# Designing a nanobody against a CENP-V/GFA domain protein

The target is a CENP-V/GFA domain-containing protein from Rhodobacterales.

Target sequence: MSELRTGGCLCGAVRFSARVEAGLQACHCRQCQQWTGGGPLFVAHVAEMQITQGEDALHSYHASHWGERITCATCGSTLWWKMQGKPTRGVAAGLLDDQAGLTVTEEIFVDYRPDWLPAFEGATQSTEAQEEAKLRAYLEREST

Starting nanobody, numbered sequentially along the chain: EVQLVESGGGLVQAGGSLRLSCVASGIDIGEYEVAWYRQPPGNERDWVATIIFSIGYYADSVKGRFTVSRDNAKNTLYLQMNSLEPEDTATYYCWDQRGDIWGQGTLVTVSS

Folding the sequences together gives this model.
């Protein structure tokens, strides 16, 4: 299911290795659209990640209690979204050197998908309200 | 020009309630993370509450007593503070993730 893959930013200053799930998530939320500038963020789910080069070339945007958006400080490449207190990151799929076998299996925040972008056939879809419900359920489990 | 203006602070007896407001101008505090922080006298700023979507998250010290909310039509963030304790004495700030912007704060003093 997951495979070890490598990737990096446009300029090569940042390199990493990670265990990557084959199913990609397309996040259509407004922040992801603004951050990528080209539509959704195509998220590769990773459980283990090591920055193999360029840890000092990372730029964190609006670090908060809950999460950060990490960009290459040299070339501006979108790298990953990182949640505080969690080992996993949402890695931009376009960074991966080898993308064979990856498919978009899920679209989230589809109520924000722009009219000019068609849906991915065969992917599951969820709205903002459905994502909010998932978050409520997660938080109930954490509070017990 | 982007501004966040907190109001609603004041002196209140222990066990009392206050509602803080943070009015934003120059930005839309819609779907992004917005939060309340507080700075007790002589201490660092501490996180109090965050709202994402319509869901509030709270520091353990205020959970069950404080409620964060926002009104997107009024571009306003709220903090309802109940069962106030002297330890809640602080200057309260709102924060908006989009612009990484802080207000000037509103002082809350809780007397025993």
């Amino acid at each position: 299911m997951s495979e070890l893959r490598t990737g990096g930013c446009l300029c090569g200053a940042v390199r990493f290795s990670a265990r990557v799930e084959a199913g990609l998530q397309a996040c259509h939320c407004r922040q992801c659209q603004q951050w990528t500038g080209g539509g959704p963020l195509f998220v590769a789910h990773v459980a283990e990640m090591q920055i193999t080069q360029g840890e000092d070339a990372l730029h964190s945007y609006h670090a908060s209690h809950w999460g950060e958006r990490i960009t290459c400080a040299t070339c501006g490449s979108t790298l990953w979204w990182k949640m505080q207190g969690k080992p996993t990151r949402g890695v931009a799929a376009g960074l991966l050197d080898d993308q064979a076998g990856l498919t978009v299996t899920e679209e989230i925040f589809v109520d924000y998908r722009p009219d000019w972008l068609p849906a991915f056939e065969g992917a599951t879809q969820s709205t903002e309200a459905q994502e909010e419900a998932k978050l409520r359920a997660y938080l109930e489990r954490e509070s017990t | 020009e982007v501004q966040l203006v907190e109001s609603g602070g004041g002196l209140v007896q222990a066990g009392g309630s206050l509602r803080l407001s943070c009015v934003a101008s120059g930005i839309d505090i819609g779907e992004y993370e917005v939060a309340w922080y507080r700075q007790p006298p002589g201490n660092e700023r501490d996180w109090v509450a965050t709202i994402i979507f319509s869901i509030g998250y709270y520091a353990d010290s205020v959970k069950g007593r404080f409620t964060v909310s926002r009104d997107n039509a009024k571009n306003t963030l709220y903090l309802q503070m109940n069962s106030l304790e002297p330890e809640d004495t602080a200057t309260y700030y709102c924060w908006d993730q989009r612009g990484d912007i802080w207000g000037q704060g509103t002082l809350v003093t809780v007397s025993s």

Every structure and outcome here comes from a computer prediction, with nothing measured at the bench.

## The CDR1 and CDR3 loops

The first mutant swaps E to K at position 31, in the binder's CDR1, and ranks worse than the starting design, our initial reference. The swap reverses a charge, but neither version is placed reliably on the target, so no contact can explain the drop.

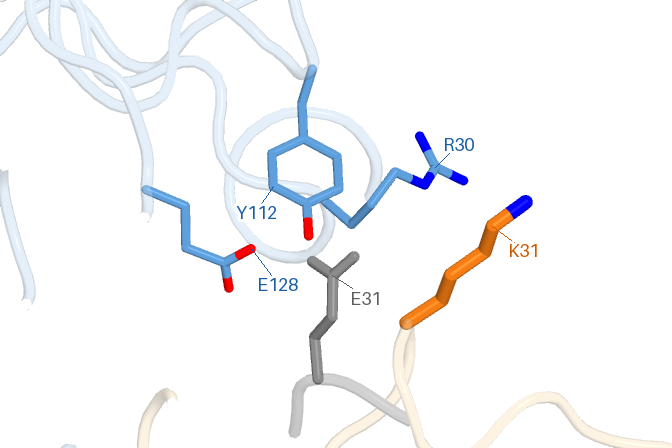
E to K at binder position 31, with the old side chain in gray, the new one in orange, and target residues R30, Y112 and E128 in blue. Each close-up shows one of several predicted models, with close polar atoms joined by dashes; the discussion ignores those that don't recur across predictions.

In CDR3, D to Y at position 100 reduces predicted binding. A small acid becomes a bulky aromatic residue, and how the binder sits on the target remains uncertain.

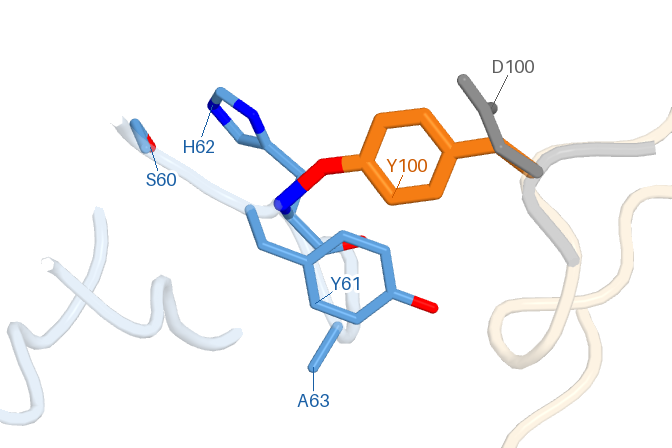
D to Y at binder position 100, shown with target residues S60, Y61, H62 and A63.

Back in CDR1, Y to N at position 32 also ranks worse. Asparagine can still form hydrogen bonds but lacks tyrosine's broad ring. Without a dependable model of either complex, we cannot tell whether that is the cause.

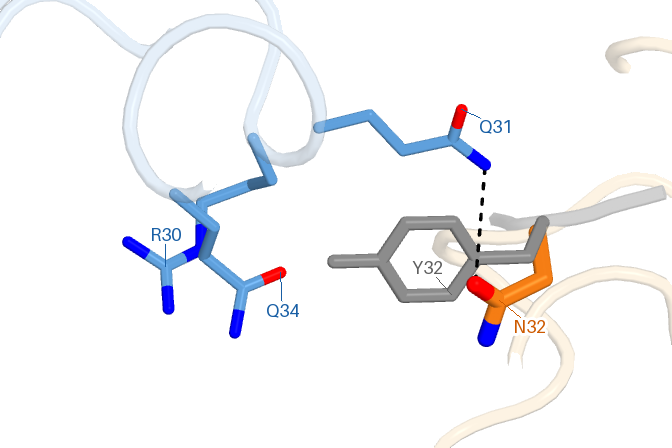
Y to N at binder position 32, with the target's R30, Q31 and Q34.

Next door, E to Y at position 33 lowers predicted binding. Trading the acid for a ring leaves the binder's placement unresolved, so there are no trustworthy contacts to compare.

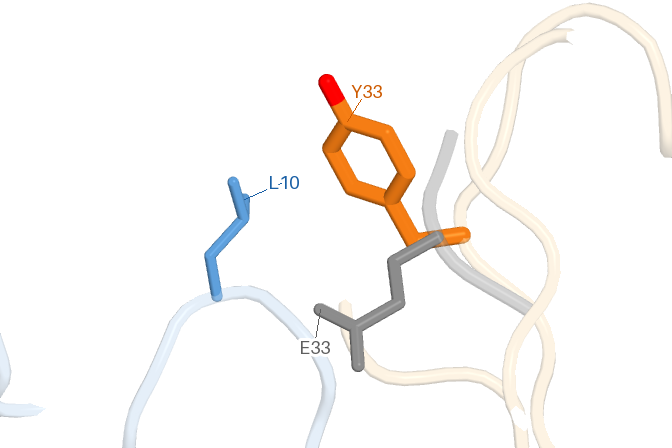
E to Y at binder position 33, with the old binder overlaid on the new pose and target residue L10 drawn.

The mutant with Q to H at position 97, in CDR3, ranks below the reference. A flexible amide gives way to a stiffer ring, again with no clear binding arrangement before or after.

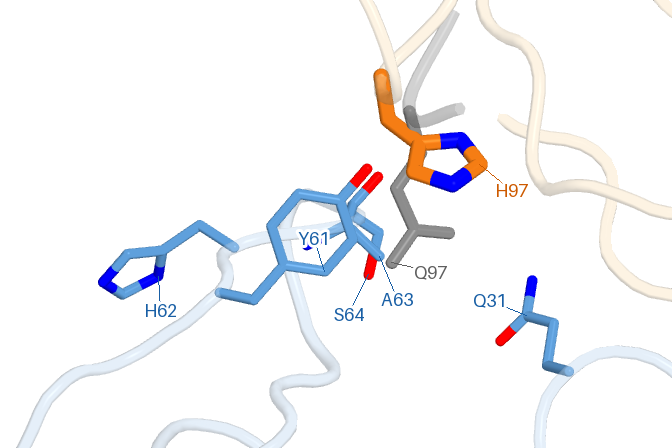
Q to H at binder position 97, alongside target residues Q31, Y61, H62, A63 and S64.

With G to N at position 99, predicted binding is reduced too. Replacing glycine adds a side chain and restricts the CDR3 backbone, but the structures are too uncertain to show whether either matters. The starting design remains the reference.

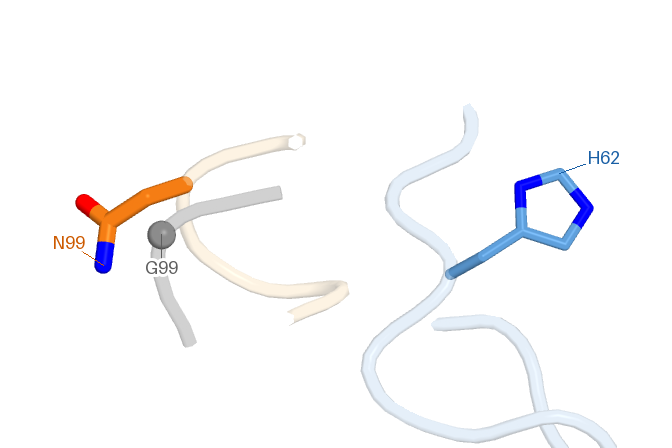
G to N at binder position 99, shown with the target's H62.

## CDR2 and the target's W66 and L139

Swapping Y to I at position 57, in CDR2, ranks far better, and this mutant becomes the reference. The binder now has a well-defined place on the target, with its I57 resting against the target's W66, in a loop, and L139, in a helix.

Both partners are hydrophobic. A compact, branched hydrocarbon plausibly fits against them better than tyrosine's longer ring and polar hydroxyl, although there is no reliable view of the tyrosine to confirm it.

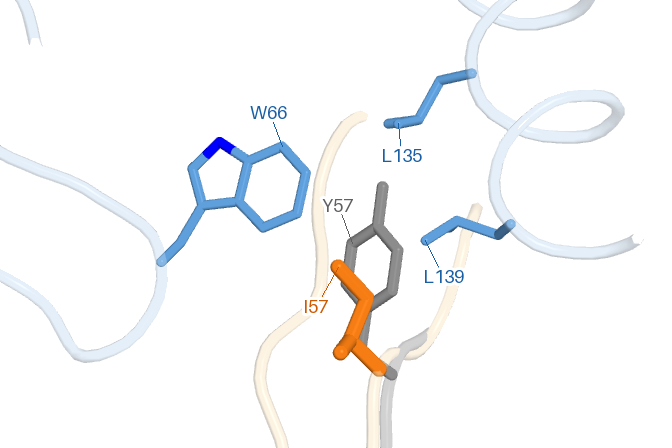
Y to I at binder position 57, with target residues W66, L135 and L139.

## CDR3 beside the target's H62

D to L at position 100 ranks worse than the new reference. The binder's D100 lies against target H62, whereas leucine contacts target Y61.

The neighbors shift as well. Binder Q97 loses its hydrogen bond to the backbone of target H62 and gains one to target Q31, while the backbone of binder R98 loses its bond to H62. The leucine appears to disturb how CDR3 lines up with this target loop.

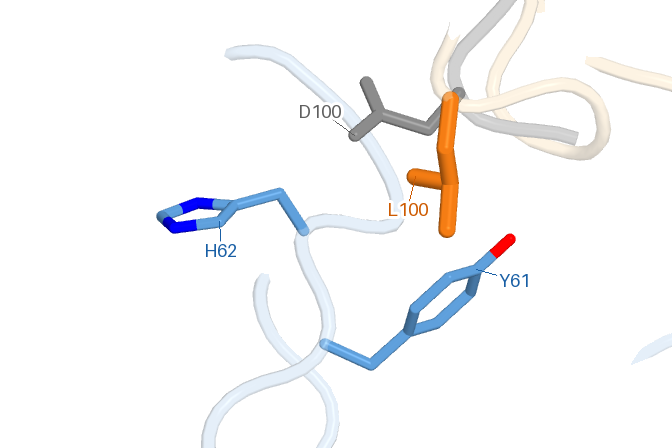
D to L at binder position 100, beside the target's Y61 and H62.

## Along CDR2

I to L at position 52 sharply reduces predicted binding. The two side chains are isomers, and both touch the target's W66 and L135.

The contact changes lie elsewhere. Binder Y32 comes away from target Q31, and binder Q97 loses its hydrogen bonds with target H62. New contacts, from binder E33 to target S64 and from Q97 to target Q31, apparently do not compensate. Isoleucine branches closer to the backbone than leucine, and that shape may help position the other loops.

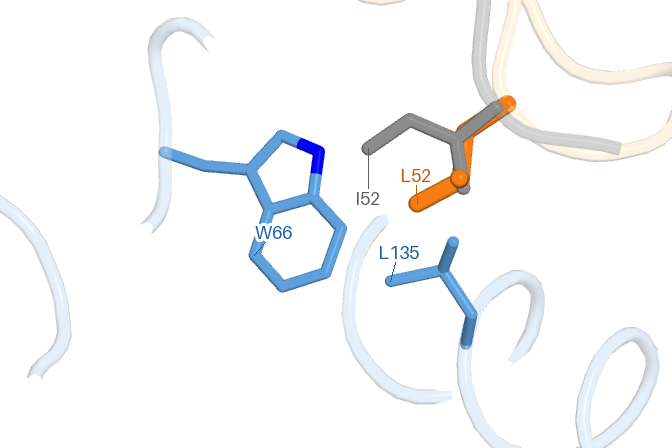
I to L at binder position 52, with target residues W66 and L135.

One residue along, F to M at position 53 improves predicted binding and is carried forward. Methionine keeps phenylalanine's target partners: F109, E128, E131, E132 and L135. Binder S54 even loses a hydrogen bond to target R136, so the contacts alone do not explain the gain. Perhaps a flexible chain adapts better than a rigid ring to this partly acidic, partly hydrophobic surface.

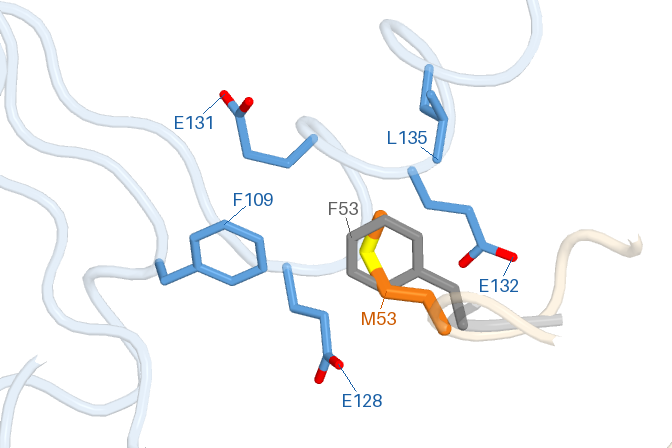
F to M at binder position 53, among target residues F109, E128, E131, E132 and L135.

The mutant with T to N at position 50 ranks far worse. Neither residue makes lasting contact with the target, so the effect is probably indirect.

Hydrogen bonds disappear between binder Y32 and target Q34, the backbone of binder S54 and target E132, and the backbone of binder Q97 and target H62. Meanwhile, Q97 settles against target A63 and S64. Threonine suits beta strands better than asparagine and may support the base of CDR2.

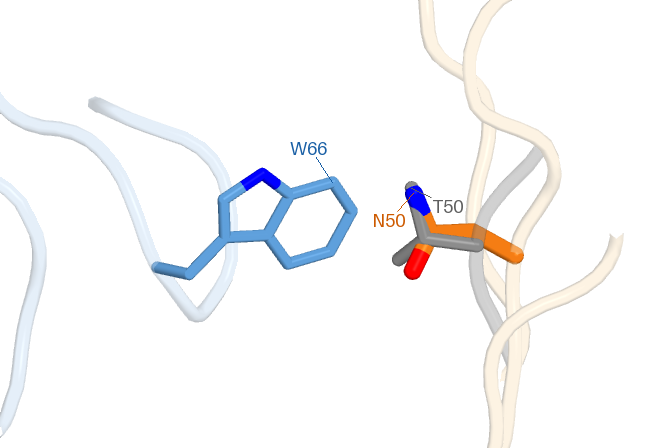
T to N at binder position 50, shown with the target's W66.

## CDR3 beside the target's Y61

Predicted binding falls with R to T at position 98. In the reference, binder R98 hydrogen-bonds through its backbone to target Y61 and H62, while threonine only grazes Y61. Binder I52 also loses contact with target L135, and binder Q97 gains a hydrogen bond to target Q31.

Because the lost bonds belong to the backbone, the branched threonine may be changing the loop's shape. The missing charge need not be the cause.

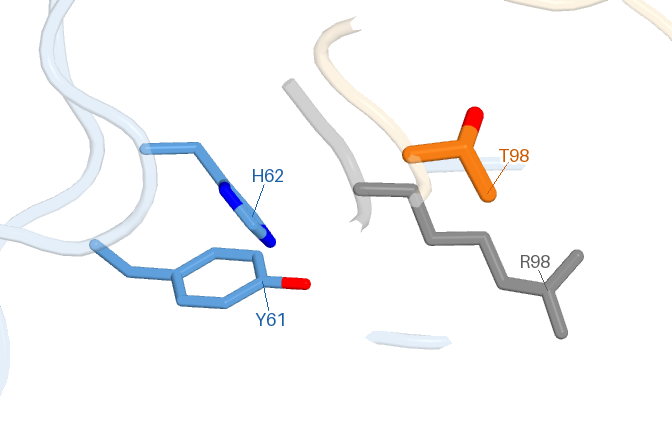
R to T at binder position 98, with target residues Y61 and H62.

## The helix-facing tip of CDR2 and the neighboring loops

The next mutant combines I to V at position 55, in CDR2, with G to R at position 99, in CDR3. It ranks better, and both swaps join the reference. The smaller valine keeps isoleucine's contacts with target E132, L135 and R136. Arginine, like glycine before it, only brushes target H62.

Elsewhere, binder S54 regains its hydrogen bond to target R136, and binder Q97 adds one to the backbone of target Y61, though binder M53 loses touch with target L135. The added bonds may account for the improvement, but neither swap is tested alone, so neither can take the credit.

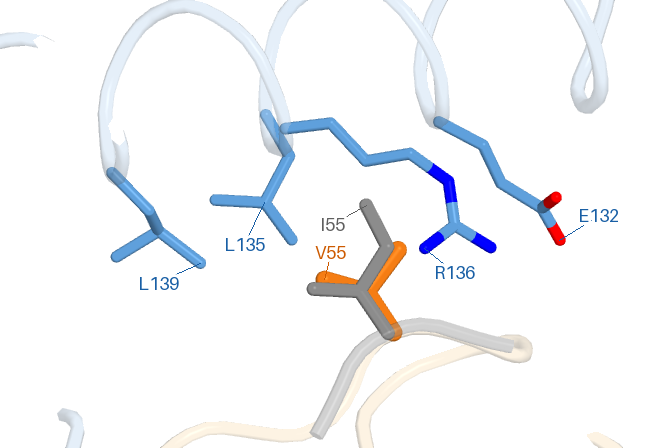
I to V at binder position 55, with the target's E132, L135, R136 and L139.

Pairing V to L at position 34, in CDR1, with V to L at position 55 greatly reduces predicted binding. Position 34 has no consistent target contact in either form, and L55 meets the same target residues as V55.

CDR1, however, rearranges its contacts. Binder Y32 loses both its packing against target Q31 and its hydrogen bond to Q34. Binder E33 now rests against target S64 without bonding to it, and bonds instead to the backbone of target H65. Binder M53 regains target L135. Extra bulk may be displacing the loops, but either leucine, or both, could be responsible.

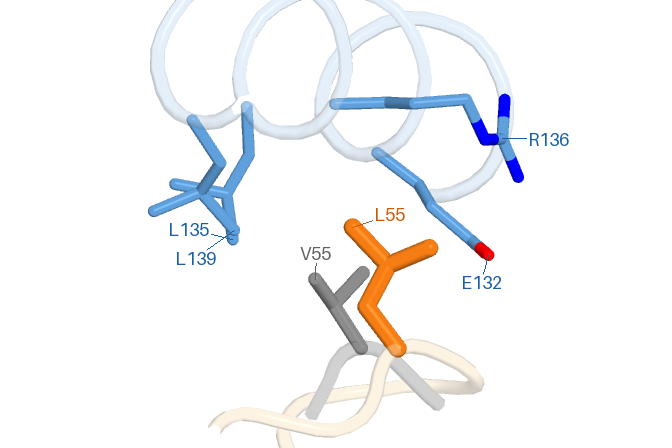
V to L at binder position 55, with target residues E132, L135, R136 and L139.

## The base of CDR2

T to N at position 50, now made in the reference carrying V55 and R99, again ranks far worse. T50 still has no stable target contact, yet with asparagine the binder can no longer be placed with confidence. This fits a supporting role for threonine within the nanobody.

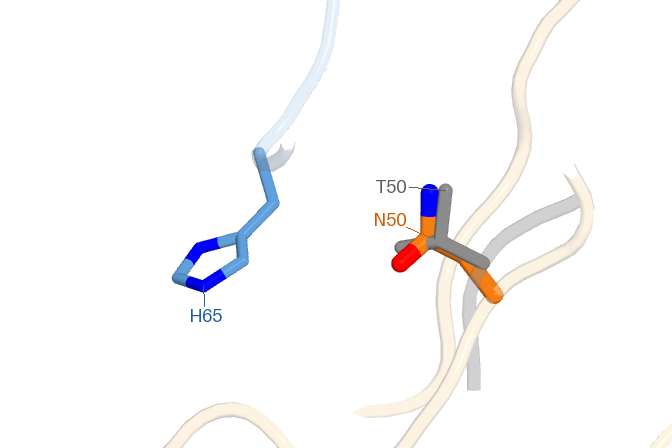
T to N at binder position 50, shown with the target's H65.

## The whole interface

The best design ranks far better than the start and has a confidently predicted interface. It carries F to M at position 53, I to V at position 55, Y to I at position 57 and G to R at position 99.

Final sequence: EVQLVESGGGLVQAGGSLRLSCVASGIDIGEYEVAWYRQPPGNERDWVATIIMSVGIYADSVKGRFTVSRDNAKNTLYLQMNSLEPEDTATYYCWDQRRDIWGQGTLVTVSS

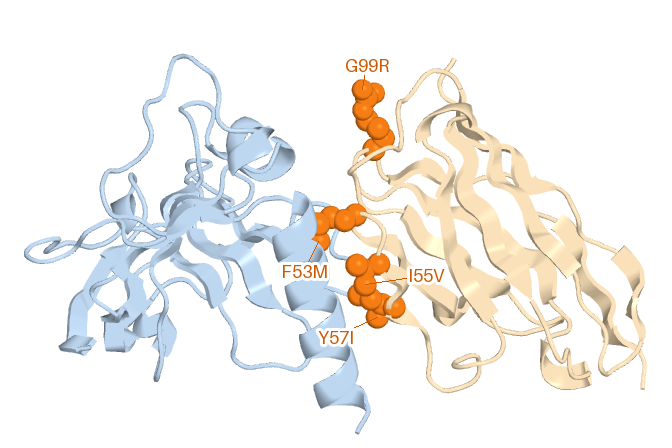
The final complex, with the target in pale blue, the binder in pale orange and the side chains that differ from the start as orange spheres.

The predictions favor nonaromatic hydrophobic side chains in CDR2. Binder I52 and I57 share the target's W66 and reach its L135 and L139, respectively. Flexible M53 covers target F109, E128 and E132, while compact V55 lies against target E132, L135 and R136. Between them, the small polar S54 hydrogen-bonds to target E132 and R136.

In CDR3, they favor residues that preserve backbone hydrogen bonding. Binder Q97 and R98 bond with target Y61 and H62, and binder D100 rests against H62. Aromatic residues add packing along the same target loop, with binder W95 on S64 and framework W47 on H65.

CDR1 supplies further polar contacts. Binder E31 forms a salt bridge with target R30 and a hydrogen bond to Y112, despite lying near the like-charged E128. Binder Y32 lies against target Q31 and bonds to Q34, and binder E33 bonds to target S64.

The predictions most strongly disfavor tyrosine at binder position 57, leucine at 52, asparagine at 50 and paired leucines at 34 and 55. Threonine at 98 and leucine at 100 cost less. The other CDR1 and CDR3 swaps that rank worse are harder to interpret, because they come from a design with no settled placement. Overall, the predictions favor a CDR2 that fits the hydrophobic patch while CDR1 and CDR3 keep their hydrogen bonds.